Q: What surface does this minibinder cover on its target, a DUF3052 domain-containing protein from Actinomycetes?

Target: MSATAGQAQSERSLAERLGFKASQVVQEIGYDDDCDEELRRSIEAVIGGELVDEDYEDVVDVVVLWWRDEDGDLVDGLVEARTSLADGGHIWLLTPKVGREGHVEPSDIGESAPTAGLSQTSSMSAAQDWSGTRLVAPKVRR

Starting binder: DLEEQARRMKEAARSGDYGAFSYDDYYNAFSQLYDYYEATGDEEAQRLAEEGLQYAKNGKETNDPADLEVAAEYIEYLFQ

Predicted structure:
């Protein structure tokens, strides 16, 4: 039954691989025509709702931040992405893959995330042209 | 044999077999590529090898094979 197991694994959606869950509120920042529409649809299918945009004013569970090297100071982008993030929430930082216009060096991510008060927990291929870096805030003690 | 190892890593990545090579396998491959590109003066490839090395290091720290997907993309790019 190895073919069935291989099919089941190859049929996992992009959003399931990134750990999205039903009923999460997911904010999207940095959307433009270079973004991956298949990934966006996959996320919406899993969470059972639409992505909210940067004008959304309530708490969100996950922020999806599309970021290209020319978009400016990554620390500033990450601080803004944290604004509405719930305790225990995380950011998926999506950056163009190696060889693509707007590619972001992993050292820049590694330096910027701690400065924005975030820790990198993992990275993966998020979509055909986009790498994903998962960033979390330290737990607040209370 | 760096070229042969890189070819096998590329094939495993294309087939989705990210467990075929360890984090240390990727780290060692990128370290050797870095040294090779340094010696030949290919600064862009040297920088890309350093980027791949960072993703292999990150994957070892997270113990998540998904990080190897990103590292494998660098292998594919450098040997296309």
């Amino acid at each position: 039954m190895s073919a069935t197991a291989g099919q089941a694994q190859s049929e996992r959606s992009l959003a399931e691989r990134l750990g999205f869950k039903a009923s999460q509120v997911v904010q999207e920042i940095g959307y433009d025509d270079d973004c991956d529409e298949e990934l966006r649809r996959s996320i919406e299918a899993v969470i059972g709702g639409e992505l909210v945009d940067e004008d959304y004013e309530d708490v969100v569970d996950v922020v999806v931040l599309w970021w290209r090297d020319e978009d400016g100071d990554l620390v500033d982008g990450l601080v803004e992405a944290r604004t509405s993030l719930a305790d225990g929430g995380h950011i998926w930082l999506l950056t163009p893959k190696v060889g693509r216009e707007g590619h972001v060096e992993p050292s820049d991510i590694g330096e910027s995330a701690p400065t924005a008060g975030l820790s990198q927990t993992s990275s993966m291929s998020a979509a055909q042209d986009w790498s994903g870096t998962r960033l979390v805030a330290p737990k607040v003690r209370r | 044999d760096l070229e042969e190892q890189a070819r096998r890593m590329k094939e495993a990545a294309r087939s989705g077999d990210y467990g075929a090579f360890s984090y240390d396998d990727y780290y060692n491959a990128f370290s050797q590529l870095y040294d090779y590109y340094e010696a030949t003066g290919d600064e862009e490839a040297q920088r890309l090898a350093e980027e791949g090395l960072q993703y292999a290091k990150n994957g070892k720290e997270t113990n998540d094979p998904a990080d190897l997907e990103v590292a494998a993309e660098y292998i594919e790019y450098l040997f296309q």

A: The binder's third and fourth helices lie across a serine-rich strand, a neighbouring loop and nearby helical residues. All structures and binding effects here come from computation, not measurement. Each design is built on and compared with the best so far, called the reference.

Q: Would K57Q, in the binder's third helix, disrupt binding to the target?

A: No, predicted binding looks undisturbed. Neither lysine nor glutamine keeps in contact with the target, which probably explains why losing the charge matters little. The starting binder remains the reference.

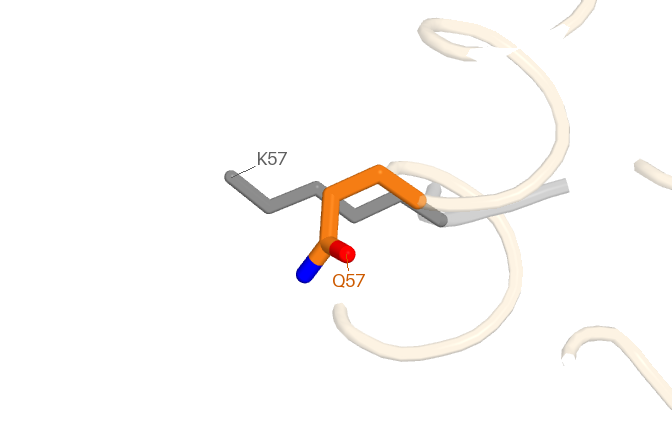
K57Q, with the old side chain gray and the new one orange; target residues, blue in close-ups, are too distant to appear. Throughout, dashed lines are the polar contacts of just the one model drawn; the description keeps to bonds found in a majority of the models.

Q: Will D67N with E69M, in the fourth helix, let the binder engage the target more strongly?

A: No, less strongly in the prediction, so the pair is dropped. In the reference, binder D67 hydrogen-bonds to target S123, while binder E69 forms a salt bridge with target R17 and a hydrogen bond to the backbone of target S125. Methionine can do neither of E69's jobs, but this design cannot be placed reliably, so its contacts are unknown.

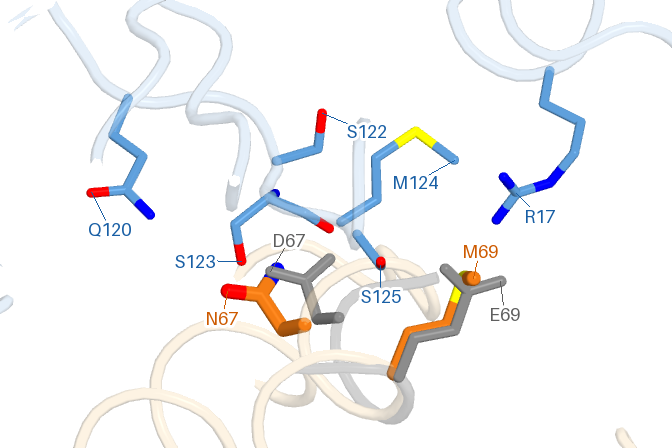
D67N and E69M laid onto the earlier pose, near target R17, S123 and S125.

Q: Which direction does binding move with D67N alone?

A: Upward, by a large predicted margin. Binder N67 keeps the backbone-to-backbone hydrogen bond with target S123, though aspartate's other contacts there disappear. Binder D64 now rests against target S122 and bonds to the S123 backbone, while binder E69 stops packing against target S125.

Removing a negative charge near D64 may help that loop settle against the strand. The result also points to E69M as the liability in the previous pair. D67N enters the reference.

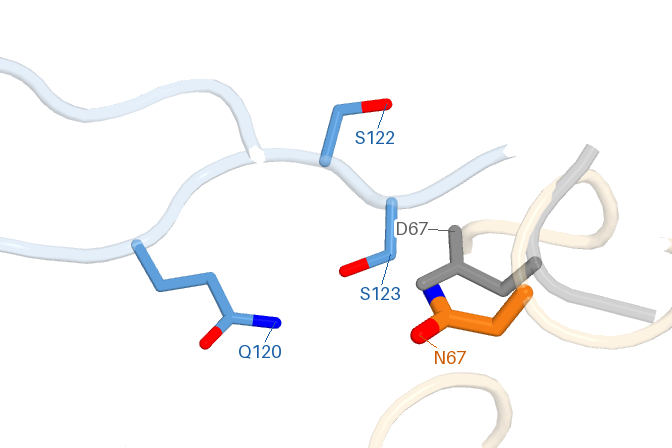
D67N beside target Q120, S122 and S123.

Q: If you tried N67R with E69Y, what outcome for binding would you anticipate?

A: A steep predicted decline, and neither edit is kept. No dependable pose emerges. Arginine may be too bulky where the backbones meet, and tyrosine lacks the charge that pairs with target R17, but their effects cannot be separated.

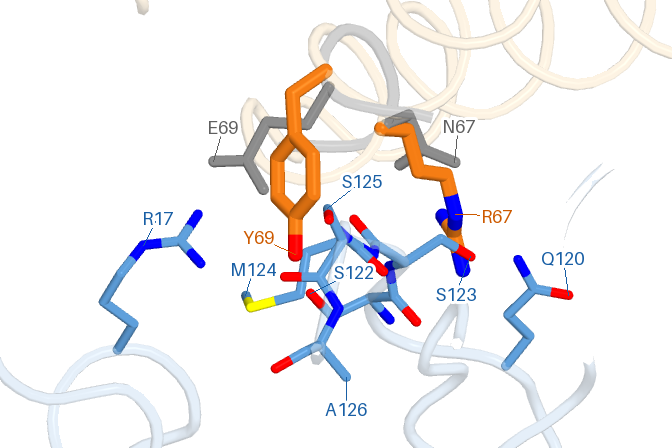
N67R and E69Y laid onto the earlier pose, near target R17, S123 and S125.

Q: Would N67D with Y77F disrupt binding?

A: Yes, predicted binding is badly disrupted, so the reference stands. N67D undoes the earlier gain. Y77F removes the hydroxyl from a fourth-helix ring that lies against target V98 and G99. That may add to the damage, although the new pose is too uncertain to show how.

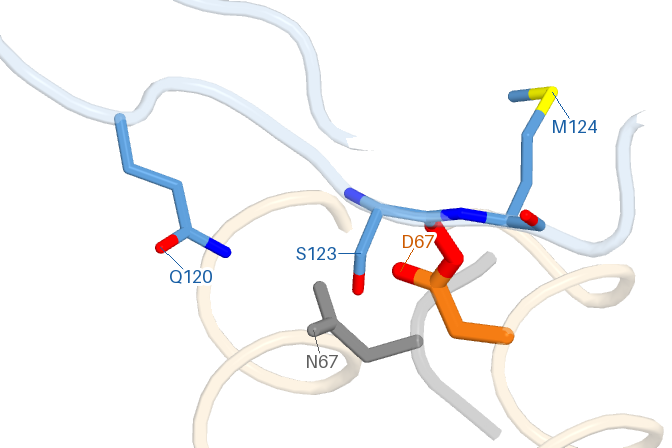
N67D beside target Q120, S123 and M124.

Q: Will A29L in the second helix, with E73D in the fourth, let the binder engage more strongly?

A: Yes, much more strongly, according to the prediction. Binder D73 keeps glutamate's packing and salt bridge with target K97. It also recovers a hydrogen bond to target S125 that E73 makes in the starting binder but not in the reference, so the shorter acid may fit better here.

Binder position 29 has no lasting target contact with either side chain, though leucine could improve internal packing. Neither edit can claim the gain alone, and both join the reference.

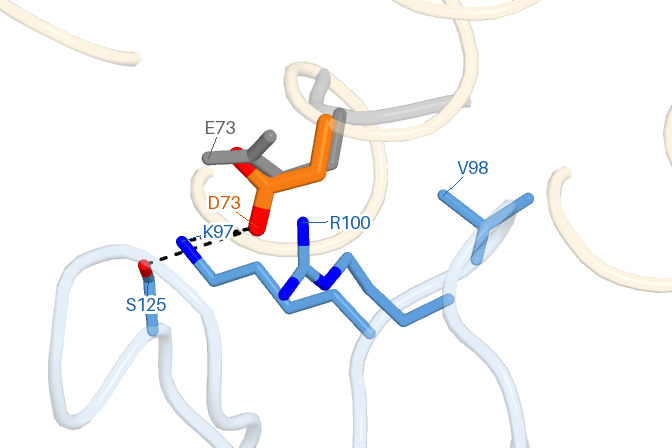
E73D among target K97, V98, R100 and S125.

Q: Which way does binding move with E51G, in the third helix, plus E69G?

A: Sharply downward in the prediction, so both glutamates stay. Binder E51 hydrogen-bonds to target H103 and lies against E105 and P106, whereas glycine only grazes P106. Binder G69 loses the links to target R17 and S125, and binder L48 comes away from target V98. Glycine may also loosen both helices.

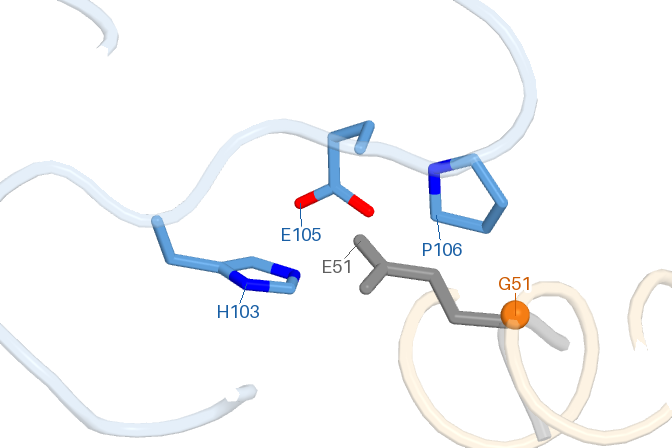
E51G beside target H103, E105 and P106.

Q: What would you anticipate from E51R with V70Y?

A: A large decline in predicted binding, and the reference is unchanged. Binder E51 sits near the like-charged target E105, and arginine turns that into a salt bridge but gives up the bond to target H103. In the fourth helix, binder Y70 trades valine's contact with target M124 for packing against P106 and S123 and a hydrogen bond to Q120.

The binder shifts, and its L48, Q54 and Y55 lose their respective contacts with target V98, P106 and S123. The new polar links apparently cannot repay the lost fit.

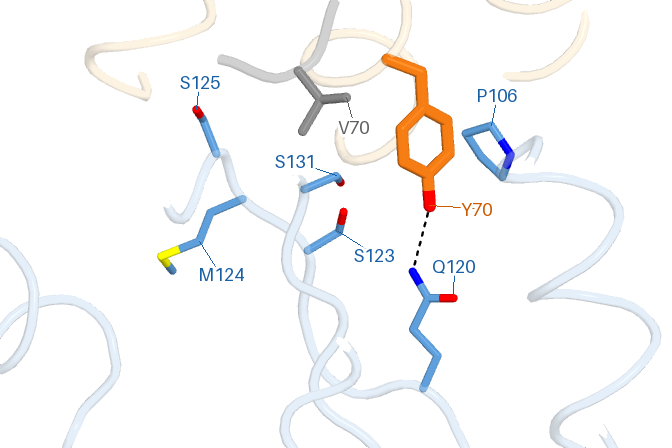
V70Y among target residues including P106, Q120, S123 and M124.

Q: Would K57Q disrupt binding in the current reference?

A: No, modelled binding again looks about the same. Binder position 57 still has no stable partner on the target, and lysine is retained.

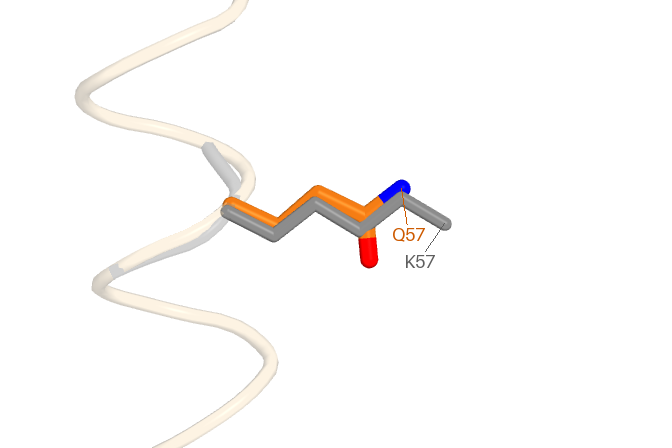
K57Q, with no target residue near enough to draw.

Q: Will E51Y with A66I let the binder engage more strongly?

A: No, it is predicted to engage far less strongly, and both edits are discarded. The design has no trustworthy placement. Tyrosine may fit poorly by target H103 and P106, and isoleucine may crowd the spot where binder A66, in the fourth helix, meets target M124. Either could be responsible.

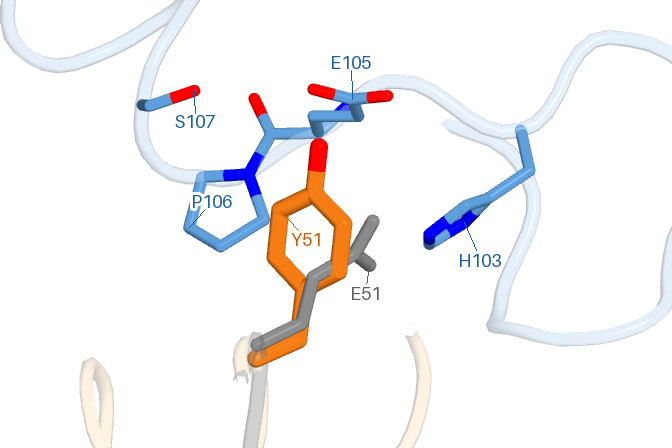
E51Y laid onto the earlier pose, near target H103, E105 and P106.

Q: Where does binding move with E11D, in the first helix, and F21Y, in a loop?

A: Nowhere; the prediction stays essentially flat. Both edits are conservative, and neither position holds a target contact before or after. They are not carried forward.

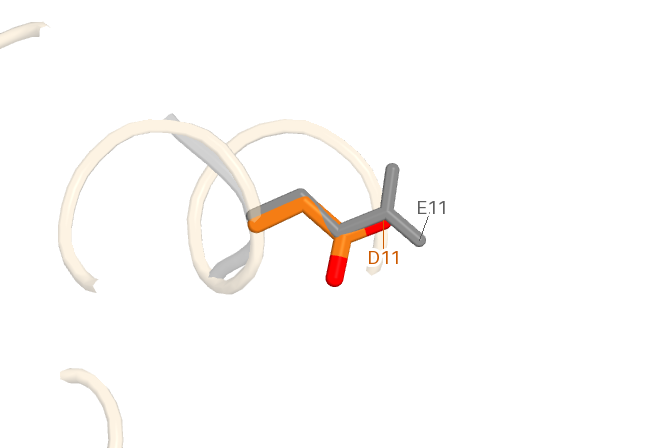
E11D, with no target residue close enough to show.

Q: If you tried R47Y, in the third helix, what would you expect?

A: A large predicted decline, so arginine stays. Binder R47 forms a salt bridge with target E105 in the starting design but only brushes it in the reference. Tyrosine finds no steady partner, and the binder changes position. So faint a contact does not explain so large a loss.

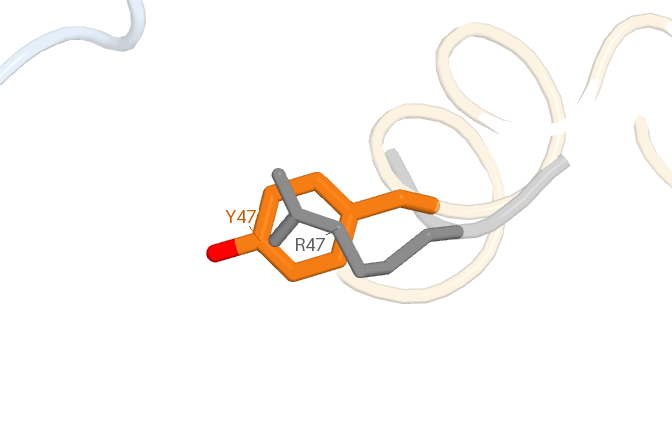
R47Y, with the old binder laid onto the new pose and no target residue near enough to draw.

Q: Would L48I with Y55H, also in the third helix, disrupt binding?

A: Yes, severely in the prediction, and neither is adopted. Binder I48 still touches target V98. Binder H55 keeps tyrosine's contact with target P106 but loses S123, and binder Y74 loses its hydrogen bond to target H103. The smaller ring may fail to span the gap, though isoleucine's different branching could also disturb its neighbours.

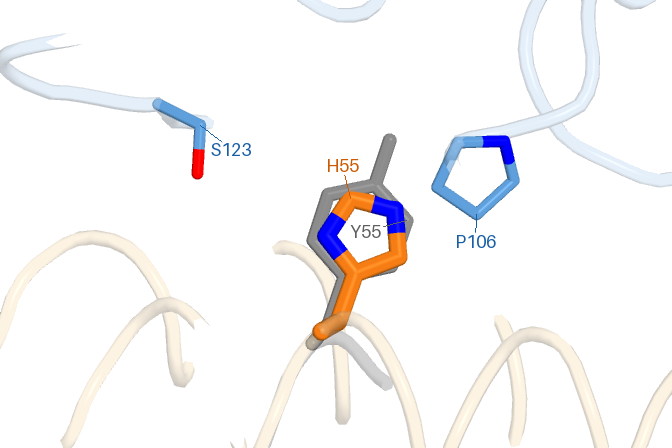
Y55H beside target P106 and S123.

Q: Will Y55W with Y74K give stronger engagement?

A: No, the computed engagement is far weaker, so both tyrosines remain. The new contacts cannot be read with confidence. Tryptophan may be too large between target P106 and S123, while lysine removes a fourth-helix ring that both leans on target V98 and hydrogen-bonds to H103.

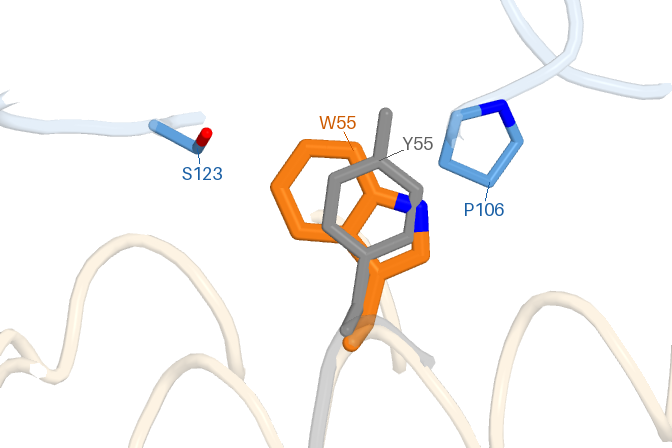
Y55W laid onto the earlier pose, beside target P106 and S123.

Q: Which direction does binding take with E69D and V70N?

A: Steeply downward in the prediction, and the reference holds. Binder D69 lies against target M124 and S125 but loses the salt bridge to R17 and the bond to the S125 backbone, presumably for lack of reach. Binder N70 still touches target M124 and adds hydrogen bonds to its backbone and to S123 and S131. Meanwhile, binder D64 loses its bond to the target S123 backbone. Burying a polar group means stripping away water, a cost the new bonds may not cover.

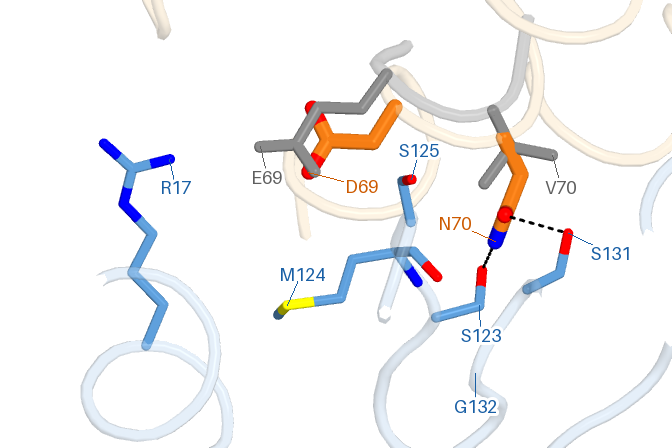
E69D and V70N among target R17, S123, M124, S125 and S131.

Q: What outcome would you anticipate from R14Q, in the first helix, with T62L, in the third?

A: An improvement in predicted binding, and both edits enter the reference. Binder T62 has no persistent target contact, but the longer leucine reaches target Q120, plausibly extending the packing along the strand. Binder position 14 stays off the target with either residue. Leucine offers the more visible explanation, but removing arginine's charge could contribute too.

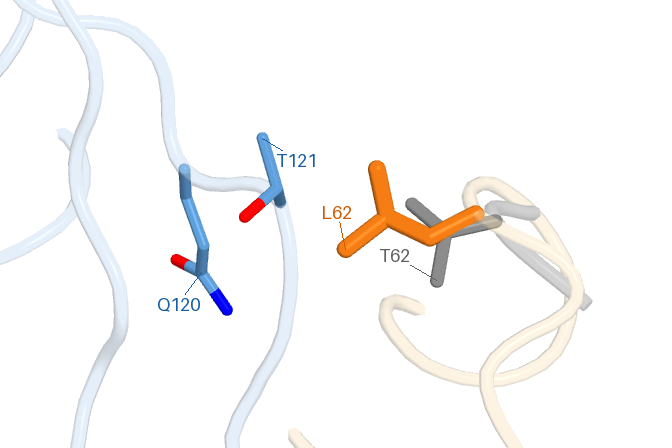
T62L beside target Q120 and T121.

Q: Would E69N with V70K disrupt binding?

A: Yes, modelled binding falls a long way, and the pair is set aside. No reliable pose is available. Asparagine cannot form the salt bridge with target R17, and lysine brings a long, charged side chain where binder V70 nestles against target S123 and M124. Both are plausible causes.

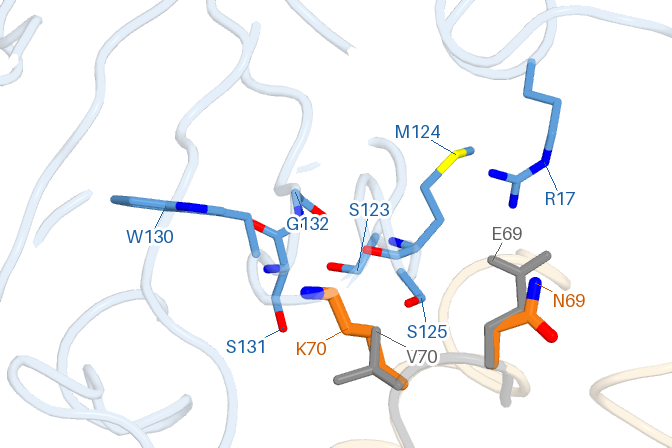
E69N and V70K laid onto the earlier pose, near target R17, S123, M124 and S125.

Q: Which design comes out best overall?

A: The one carrying R14Q, A29L, T62L, D67N and E73D. It is predicted to bind far better than the starting binder, with a confidently modelled interface.

Final binder: DLEEQARRMKEAAQSGDYGAFSYDDYYNLFSQLYDYYEATGDEEAQRLAEEGLQYAKNGKELNDPANLEVAADYIEYLFQ

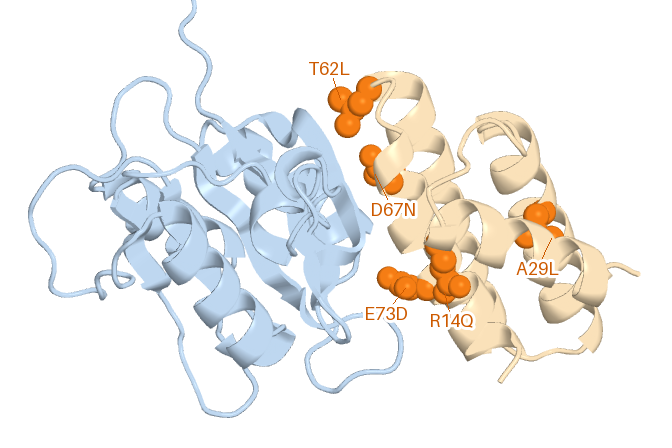
The whole final complex, with the target pale blue, the binder pale orange and side chains that differ from the start as orange spheres.

Q: So what does this target want from a binder?

A: Along the target strand from Q120 to S125, the predictions favor close backbone contact flanked by packing. On the binder, that means neutral N67 bonding to target S123 with D64 alongside, small nonpolar A66 and V70 against target M124, and probably L62 against target Q120. They also favor acids of suitable length: the longer binder E69 for target R17, and apparently the shorter D73 for target K97.

Over the target's V98, G99, H103 and P106, they favor nonpolar surface combined with hydrogen bonding. Binder L48, Q54, Y55 and Y77 supply packing, while E51 and Y74 both pack and bond to target H103. Binder R47 is worth keeping despite its faint contact.

The predictions argue against restoring the acid at binder position 67, replacing E51 or E69, putting bulky or polar residues at 70, or exchanging the interface tyrosines. Most of those warnings rest on paired edits, so individual blame is uncertain. Even so, a new salt bridge or hydrogen bond is no assurance of better predicted binding when existing contacts are lost along with it.